Scientist: The target is an ABM domain-containing protein from Streptomycetaceae, possibly just one domain of it, and the binder is an antibody Fv.

Target sequence: MAIFMHASLPGVTTAQYDALNAELQALPGDTYAGCLTHVCVPSASGLEVFDLWESQQAMDDFFARMMPVAERQNMTPSGEPPTVSEVHHHWMAGG

Starting Fv: VH: EVQLVQSGAEVKKPGASVKVSCKASGYTFTSDFMHWVRQAPGQGLEWIGYIFLFLGTTTYRRKFQGRVTMTADTSTSTVYMELSSLRSEDTAVYYCARQDYSADSDGGLDYWGQGTLVTVSS VL: DVQVTQSPSSLSASVGDRVTITCRSSQSLLDSYGIERLSWYLHKPGKAPQLLIYEASKRASGVPDRFSGSGSGTDFTLTISSLQPEDFATYYCQQSVKNPSTFGQGTKVEIK

Where does the antibody sit?

Colleague: Mainly along the target's helical stretch from Gln56 to Met67, reaching loops around Asp30 and Pro82. All structures and binding outcomes here come from computed models of the complex, not from measurements. Binder residues carry HC for heavy chain or LC for light chain, and are numbered sequentially along each chain. Each variant is compared with the working design, the best one so far.

Scientist: What does HC Y101W do in CDR-H3?

Colleague: Predicted binding is unchanged. The tyrosine lies against target Asp61 and Ala64, whereas tryptophan keeps only Ala64, and HC Ala103 stops resting against target Arg65. The larger ring offers no evident advantage, so the starting Fv remains the working design.

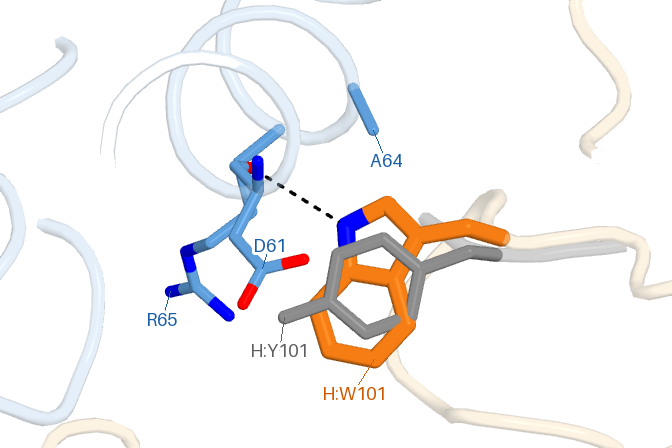
HC Y101W beside target Asp61, Ala64 and Arg65, with the old side chain gray, the new one orange and target residues blue. The close-ups each come from a single predicted structure, whose polar contacts are dashed; the discussion ignores those that don't recur across predictions.

Scientist: And HC F52D, in CDR-H2?

Colleague: Predicted binding is greatly reduced. The phenylalanine covers target Asp60, Phe63 and Ala64. The variant cannot be placed reliably, so its contacts are unknown, but aspartate probably costs a hydrophobic surface while bringing a negative charge close to target Asp60. Phenylalanine stays.

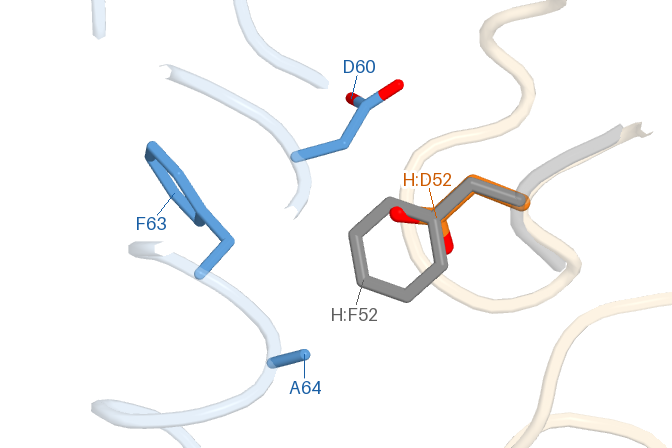
HC F52D laid onto the earlier design's pose, with target Asp60, Phe63 and Ala64.

Scientist: How does HC A103P fare in CDR-H3?

Colleague: It leaves predicted binding unchanged. The alanine touches target Arg65 and hydrogen-bonds to it through the backbone. Proline makes no lasting contact, but HC Tyr101 now meets that arginine, which may compensate. The substitution is not kept.

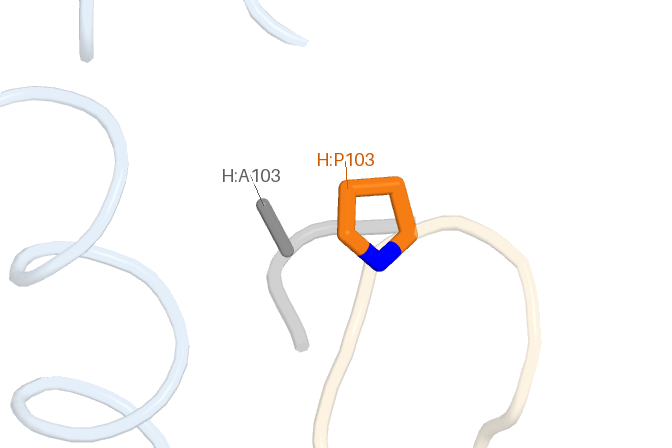
HC A103P, with the old binder laid onto the new pose.

Scientist: What about HC Y101N?

Colleague: Predicted binding is unchanged, and tyrosine stays. Like tryptophan, asparagine retains target Ala64 and gives up Asp61. Since a small polar side chain does about as well, the aromatic ring seems to contribute little.

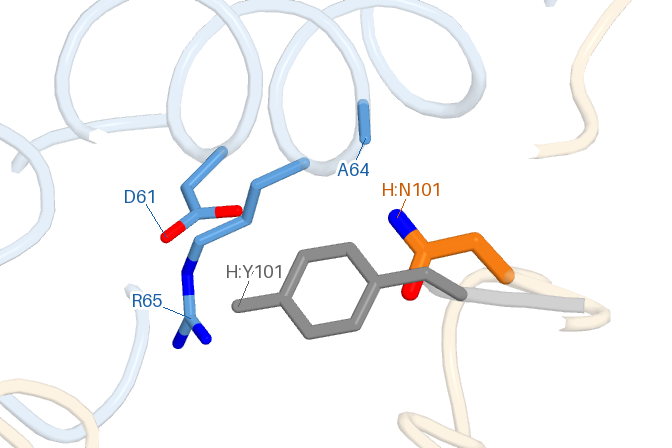
HC Y101N with target Asp61, Ala64 and Arg65.

Scientist: In CDR-L3, what comes of LC N99L?

Colleague: The variant is unchanged in predicted binding and is set aside. Both residues lean on target Gln57 and form a backbone hydrogen bond to it, an interaction that needs no particular side chain. Elsewhere, HC Ser31 loses touch with target Met67 at no apparent cost.

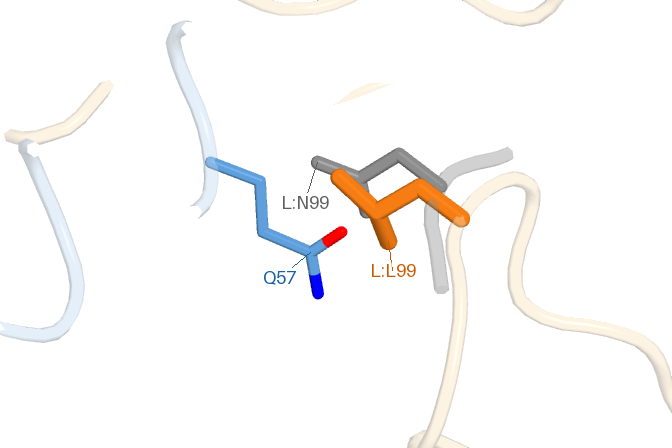
LC N99L beside target Gln57.

Scientist: What happens with HC T57R in CDR-H2?

Colleague: Predicted binding is reduced. Threonine touches target Gln56 and hydrogen-bonds to Asp60. Arginine instead hydrogen-bonds to target Gln56 and reaches Val84, while LC Tyr33 gains a bond to the backbone of target Phe62. These additions apparently do not make up for the short hydroxyl's bond to target Asp60, so threonine stays.

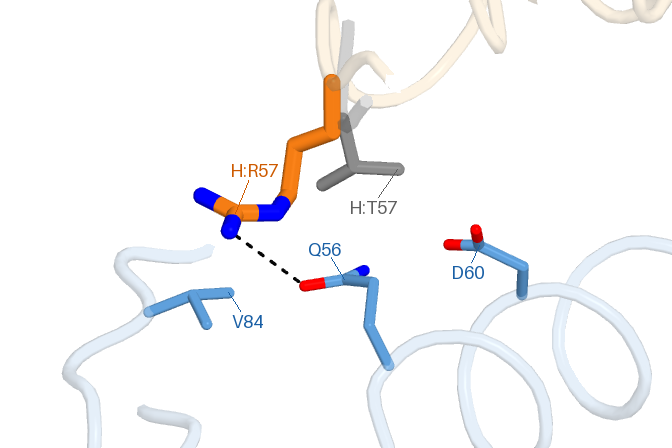
HC T57R with target Gln56, Asp60 and Val84.

Scientist: And HC L55W, in the same loop?

Colleague: That reduces predicted binding, so it is dropped. Leucine fits against target Phe63 and Pro82. Tryptophan keeps both and adds Pro81, but other contacts disappear: HC Ser31 with target Met67, HC Phe52 with target Asp60, and HC Phe54 with target Phe63. The bulky ring may push its neighbors away from the helix.

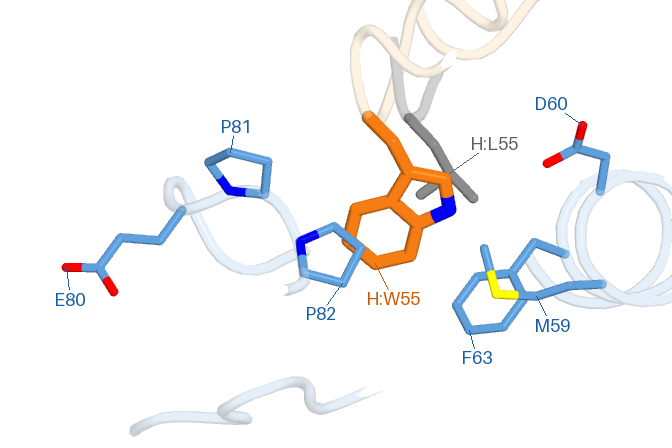
HC L55W among target residues including Phe63, Pro81 and Pro82.

Scientist: What is the effect of LC R37L in CDR-L1?

Colleague: Predicted binding is unchanged. Neither residue contacts the target consistently in this design. HC Ala103 lets go of target Arg65, and LC Val97 loses its backbone bond to target Gln57, suggesting that those contacts are dispensable here. Arginine remains.

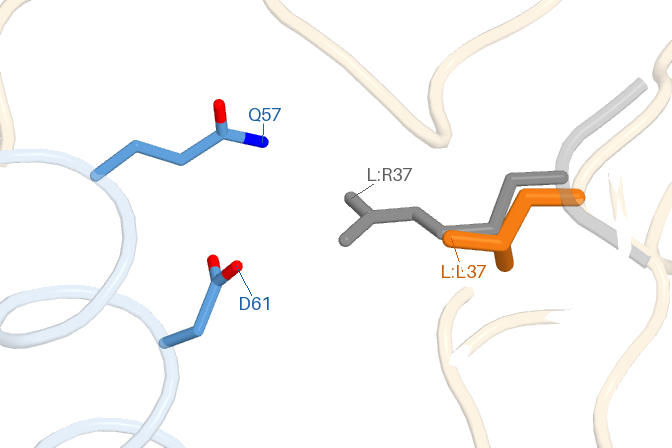
LC R37L with target Gln57 and Asp61.

Scientist: How about LC K98S in CDR-L3?

Colleague: With serine, predicted binding is unchanged. Both side chains only graze target Gln57, so lysine's length and charge probably do little at the interface. The working design stays as it is.

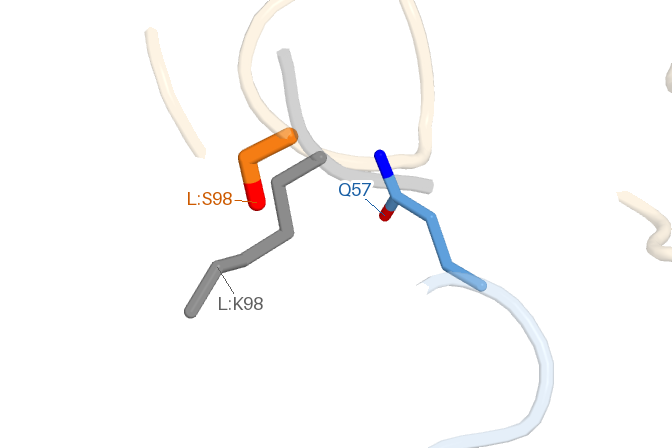
LC K98S beside target Gln57.

Scientist: And next door, LC N99Q?

Colleague: Predicted binding is again unchanged, and asparagine stays. Glutamine preserves the contact and backbone bond with target Gln57, as leucine does, which points to a tolerant position. HC Tyr101 picks up target Arg65, while HC Ser31 loses target Met67.

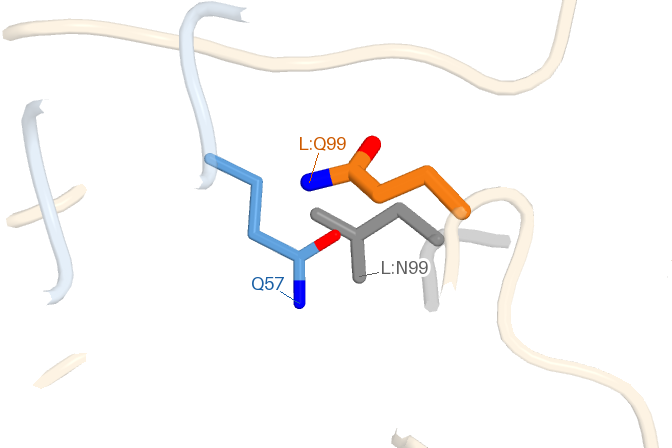
LC N99Q beside target Gln57.

Scientist: What does HC F54V do in CDR-H2?

Colleague: It leaves predicted binding unchanged. Phenylalanine spans target Phe63 and Met67. Valine reaches only the methionine, which HC Ser31 no longer touches. A smaller hydrophobic residue seems sufficient, but it is not carried forward.

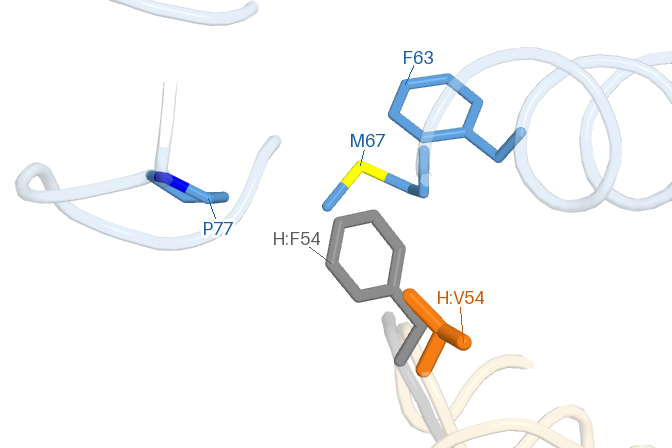
HC F54V with target Phe63, Met67 and Pro77.

Scientist: What about HC D106F in CDR-H3?

Colleague: Predicted binding is improved, and this becomes the working design. Aspartate has no stable target contact, whereas phenylalanine lies across target Asp61, Ala64 and Arg65, although HC Ala103 no longer rests against that arginine. The ring probably buries helix surface that was going unused, and removing a negative charge near target Asp61 may also help.

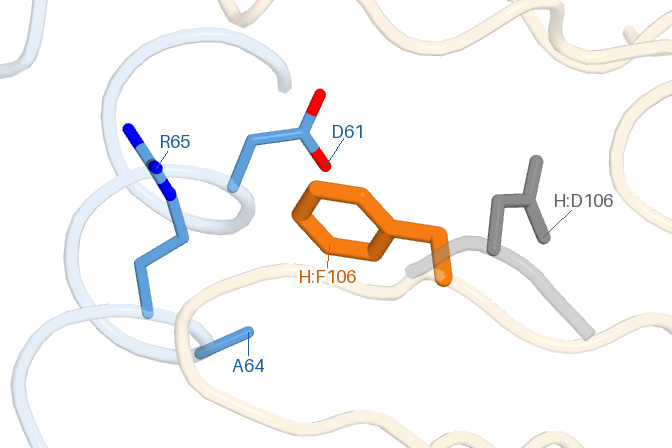
HC D106F with target Asp61, Ala64 and Arg65.

Scientist: On that background, how does LC K98R fare?

Colleague: Predicted binding is unchanged, so lysine stays. Arginine merely brushes target Gln57, just as lysine and serine do. The position appears too peripheral for these differences to matter.

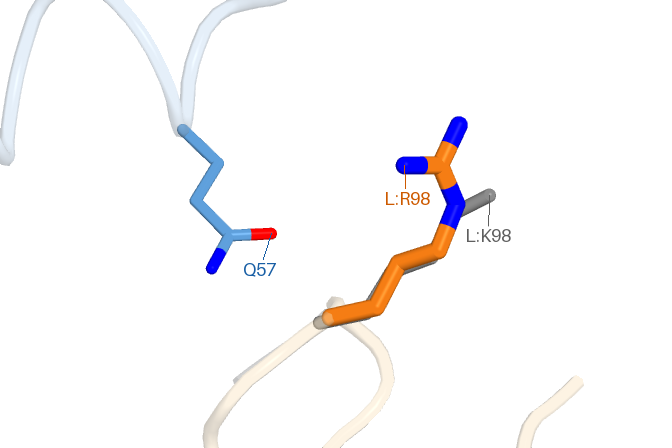
LC K98R beside target Gln57.

Scientist: And HC F54Y?

Colleague: This variant also has unchanged predicted binding. In the working design, phenylalanine touches target Pro77 as well as Phe63 and Met67. Tyrosine loses the proline, and LC Tyr33 loses target Asp61. The added hydroxyl has no evident partner, and phenylalanine is retained.

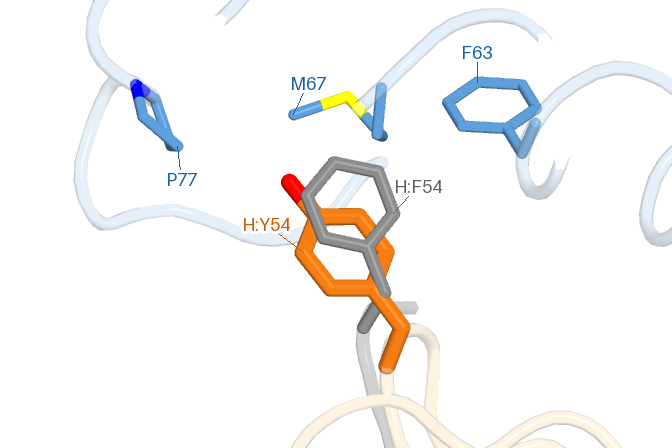
HC F54Y with target Phe63, Met67 and Pro77.

Scientist: What comes of HC L55F?

Colleague: Predicted binding is reduced. Phenylalanine meets target Phe63 and Pro82 just as leucine does, while HC Phe106 loses target Ala64. The local contacts do not explain the decline, but together with the tryptophan result it suggests that this spot suits leucine better than a large, rigid ring. Leucine stays.

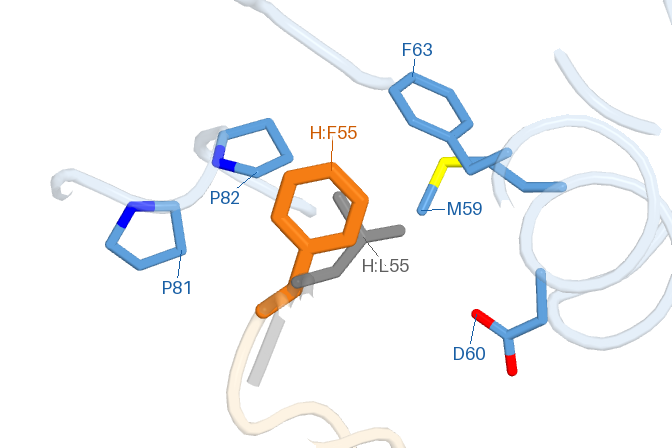
HC L55F among target residues including Phe63, Pro81 and Pro82.

Scientist: What happens with LC G34L in CDR-L1?

Colleague: It improves predicted binding and joins the working design. Glycine makes no persistent contact, while leucine settles against target Gly29, extending the loop contacts of LC Ser32 and LC Tyr33. A target glycine leaves its backbone accessible, and covering it plausibly outweighs the contacts lost between HC Phe54 and target Pro77 and between HC Phe106 and target Arg65.

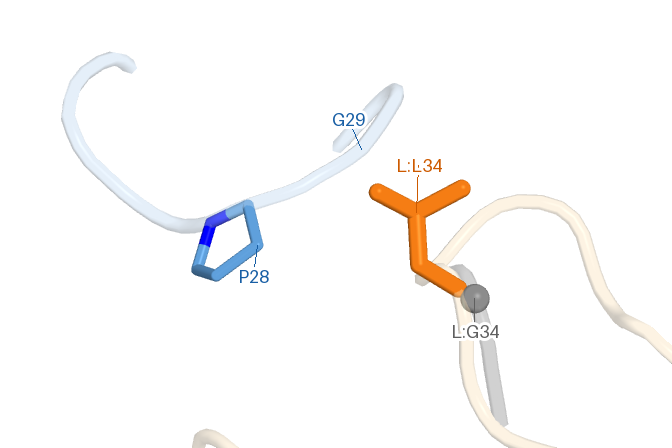
LC G34L with target Pro28 and Gly29.

Scientist: How about HC Y101P?

Colleague: Predicted binding is unchanged, and tyrosine stays. Here it touches target Ala64 and Met67, and proline keeps only the alanine. HC Phe106 trades target Ala64 for Arg65, and LC Tyr33 loses its bond to the backbone of target Phe62. Every residue tried at this position reaches target Ala64, which may be all it needs to do.

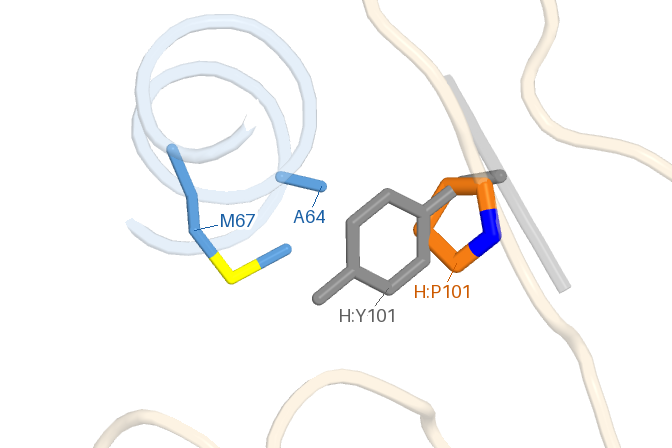
HC Y101P with target Ala64 and Met67.

Scientist: And LC R37N?

Colleague: The substitution leaves predicted binding unchanged and is not kept. In the working design, arginine now forms a salt bridge with target Asp61. Asparagine has no consistent contact, and LC Val97 and LC Asn99 also lose their hold on target Gln57. The contacts do not explain why these losses cost so little.

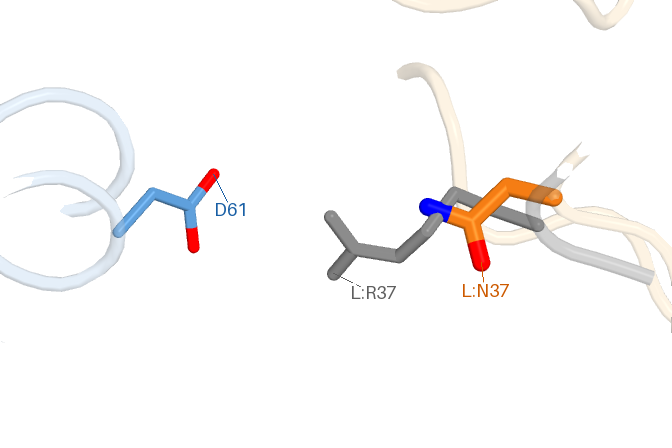
LC R37N beside target Asp61.

Scientist: Which design ranks highest overall?

Colleague: The one carrying HC D106F and LC G34L. Its predicted binding is greatly improved over the start, though the modelled interface is only moderately certain.

Its sequence is: VH: EVQLVQSGAEVKKPGASVKVSCKASGYTFTSDFMHWVRQAPGQGLEWIGYIFLFLGTTTYRRKFQGRVTMTADTSTSTVYMELSSLRSEDTAVYYCARQDYSADSFGGLDYWGQGTLVTVSS VL: DVQVTQSPSSLSASVGDRVTITCRSSQSLLDSYLIERLSWYLHKPGKAPQLLIYEASKRASGVPDRFSGSGSGTDFTLTISSLQPEDFATYYCQQSVKNPSTFGQGTKVEIK

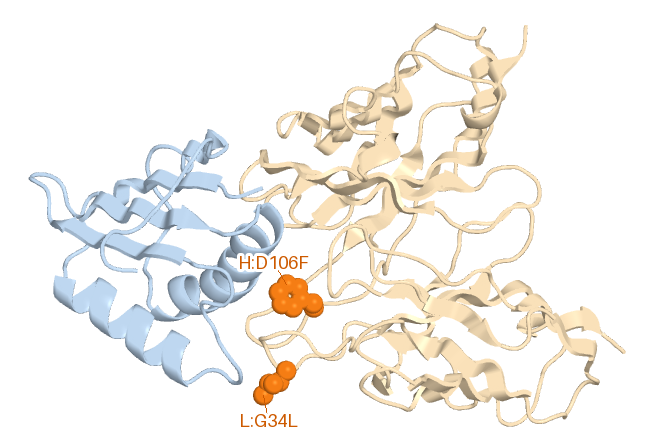
The whole final complex, with the target pale blue, the binder pale orange, and the side chains from HC D106F and LC G34L as orange spheres.

Scientist: So what does this target want from a binder?

Colleague: The predictions favor hydrophobic cover along the helix, with an aromatic ring at HC Phe52 over target Asp60 and Ala64 and another at HC Phe106 over target Asp61 and Ala64. Beside them, they favor the short hydroxyl of HC Thr57 bonding to target Asp60, and aliphatic HC Leu55 against target Phe63 and Pro82. On the neighboring loop, they favor a hydrophobic side chain, LC Leu34, over target Gly29. HC Phe33, HC Tyr50, LC Ser32 and LC Tyr33 also form part of the interface, though no variant tests them.

The choices to avoid all lie in CDR-H2: aspartate at HC 52, large aromatics at HC 55 and arginine at HC 57. The substitutions tried at HC 54, 101 and 103 and at LC 37, 98 and 99 make little difference. Predicted binding benefits most from preserving the fit of CDR-H2 while placing hydrophobic side chains where the binder is near the target but not yet touching it.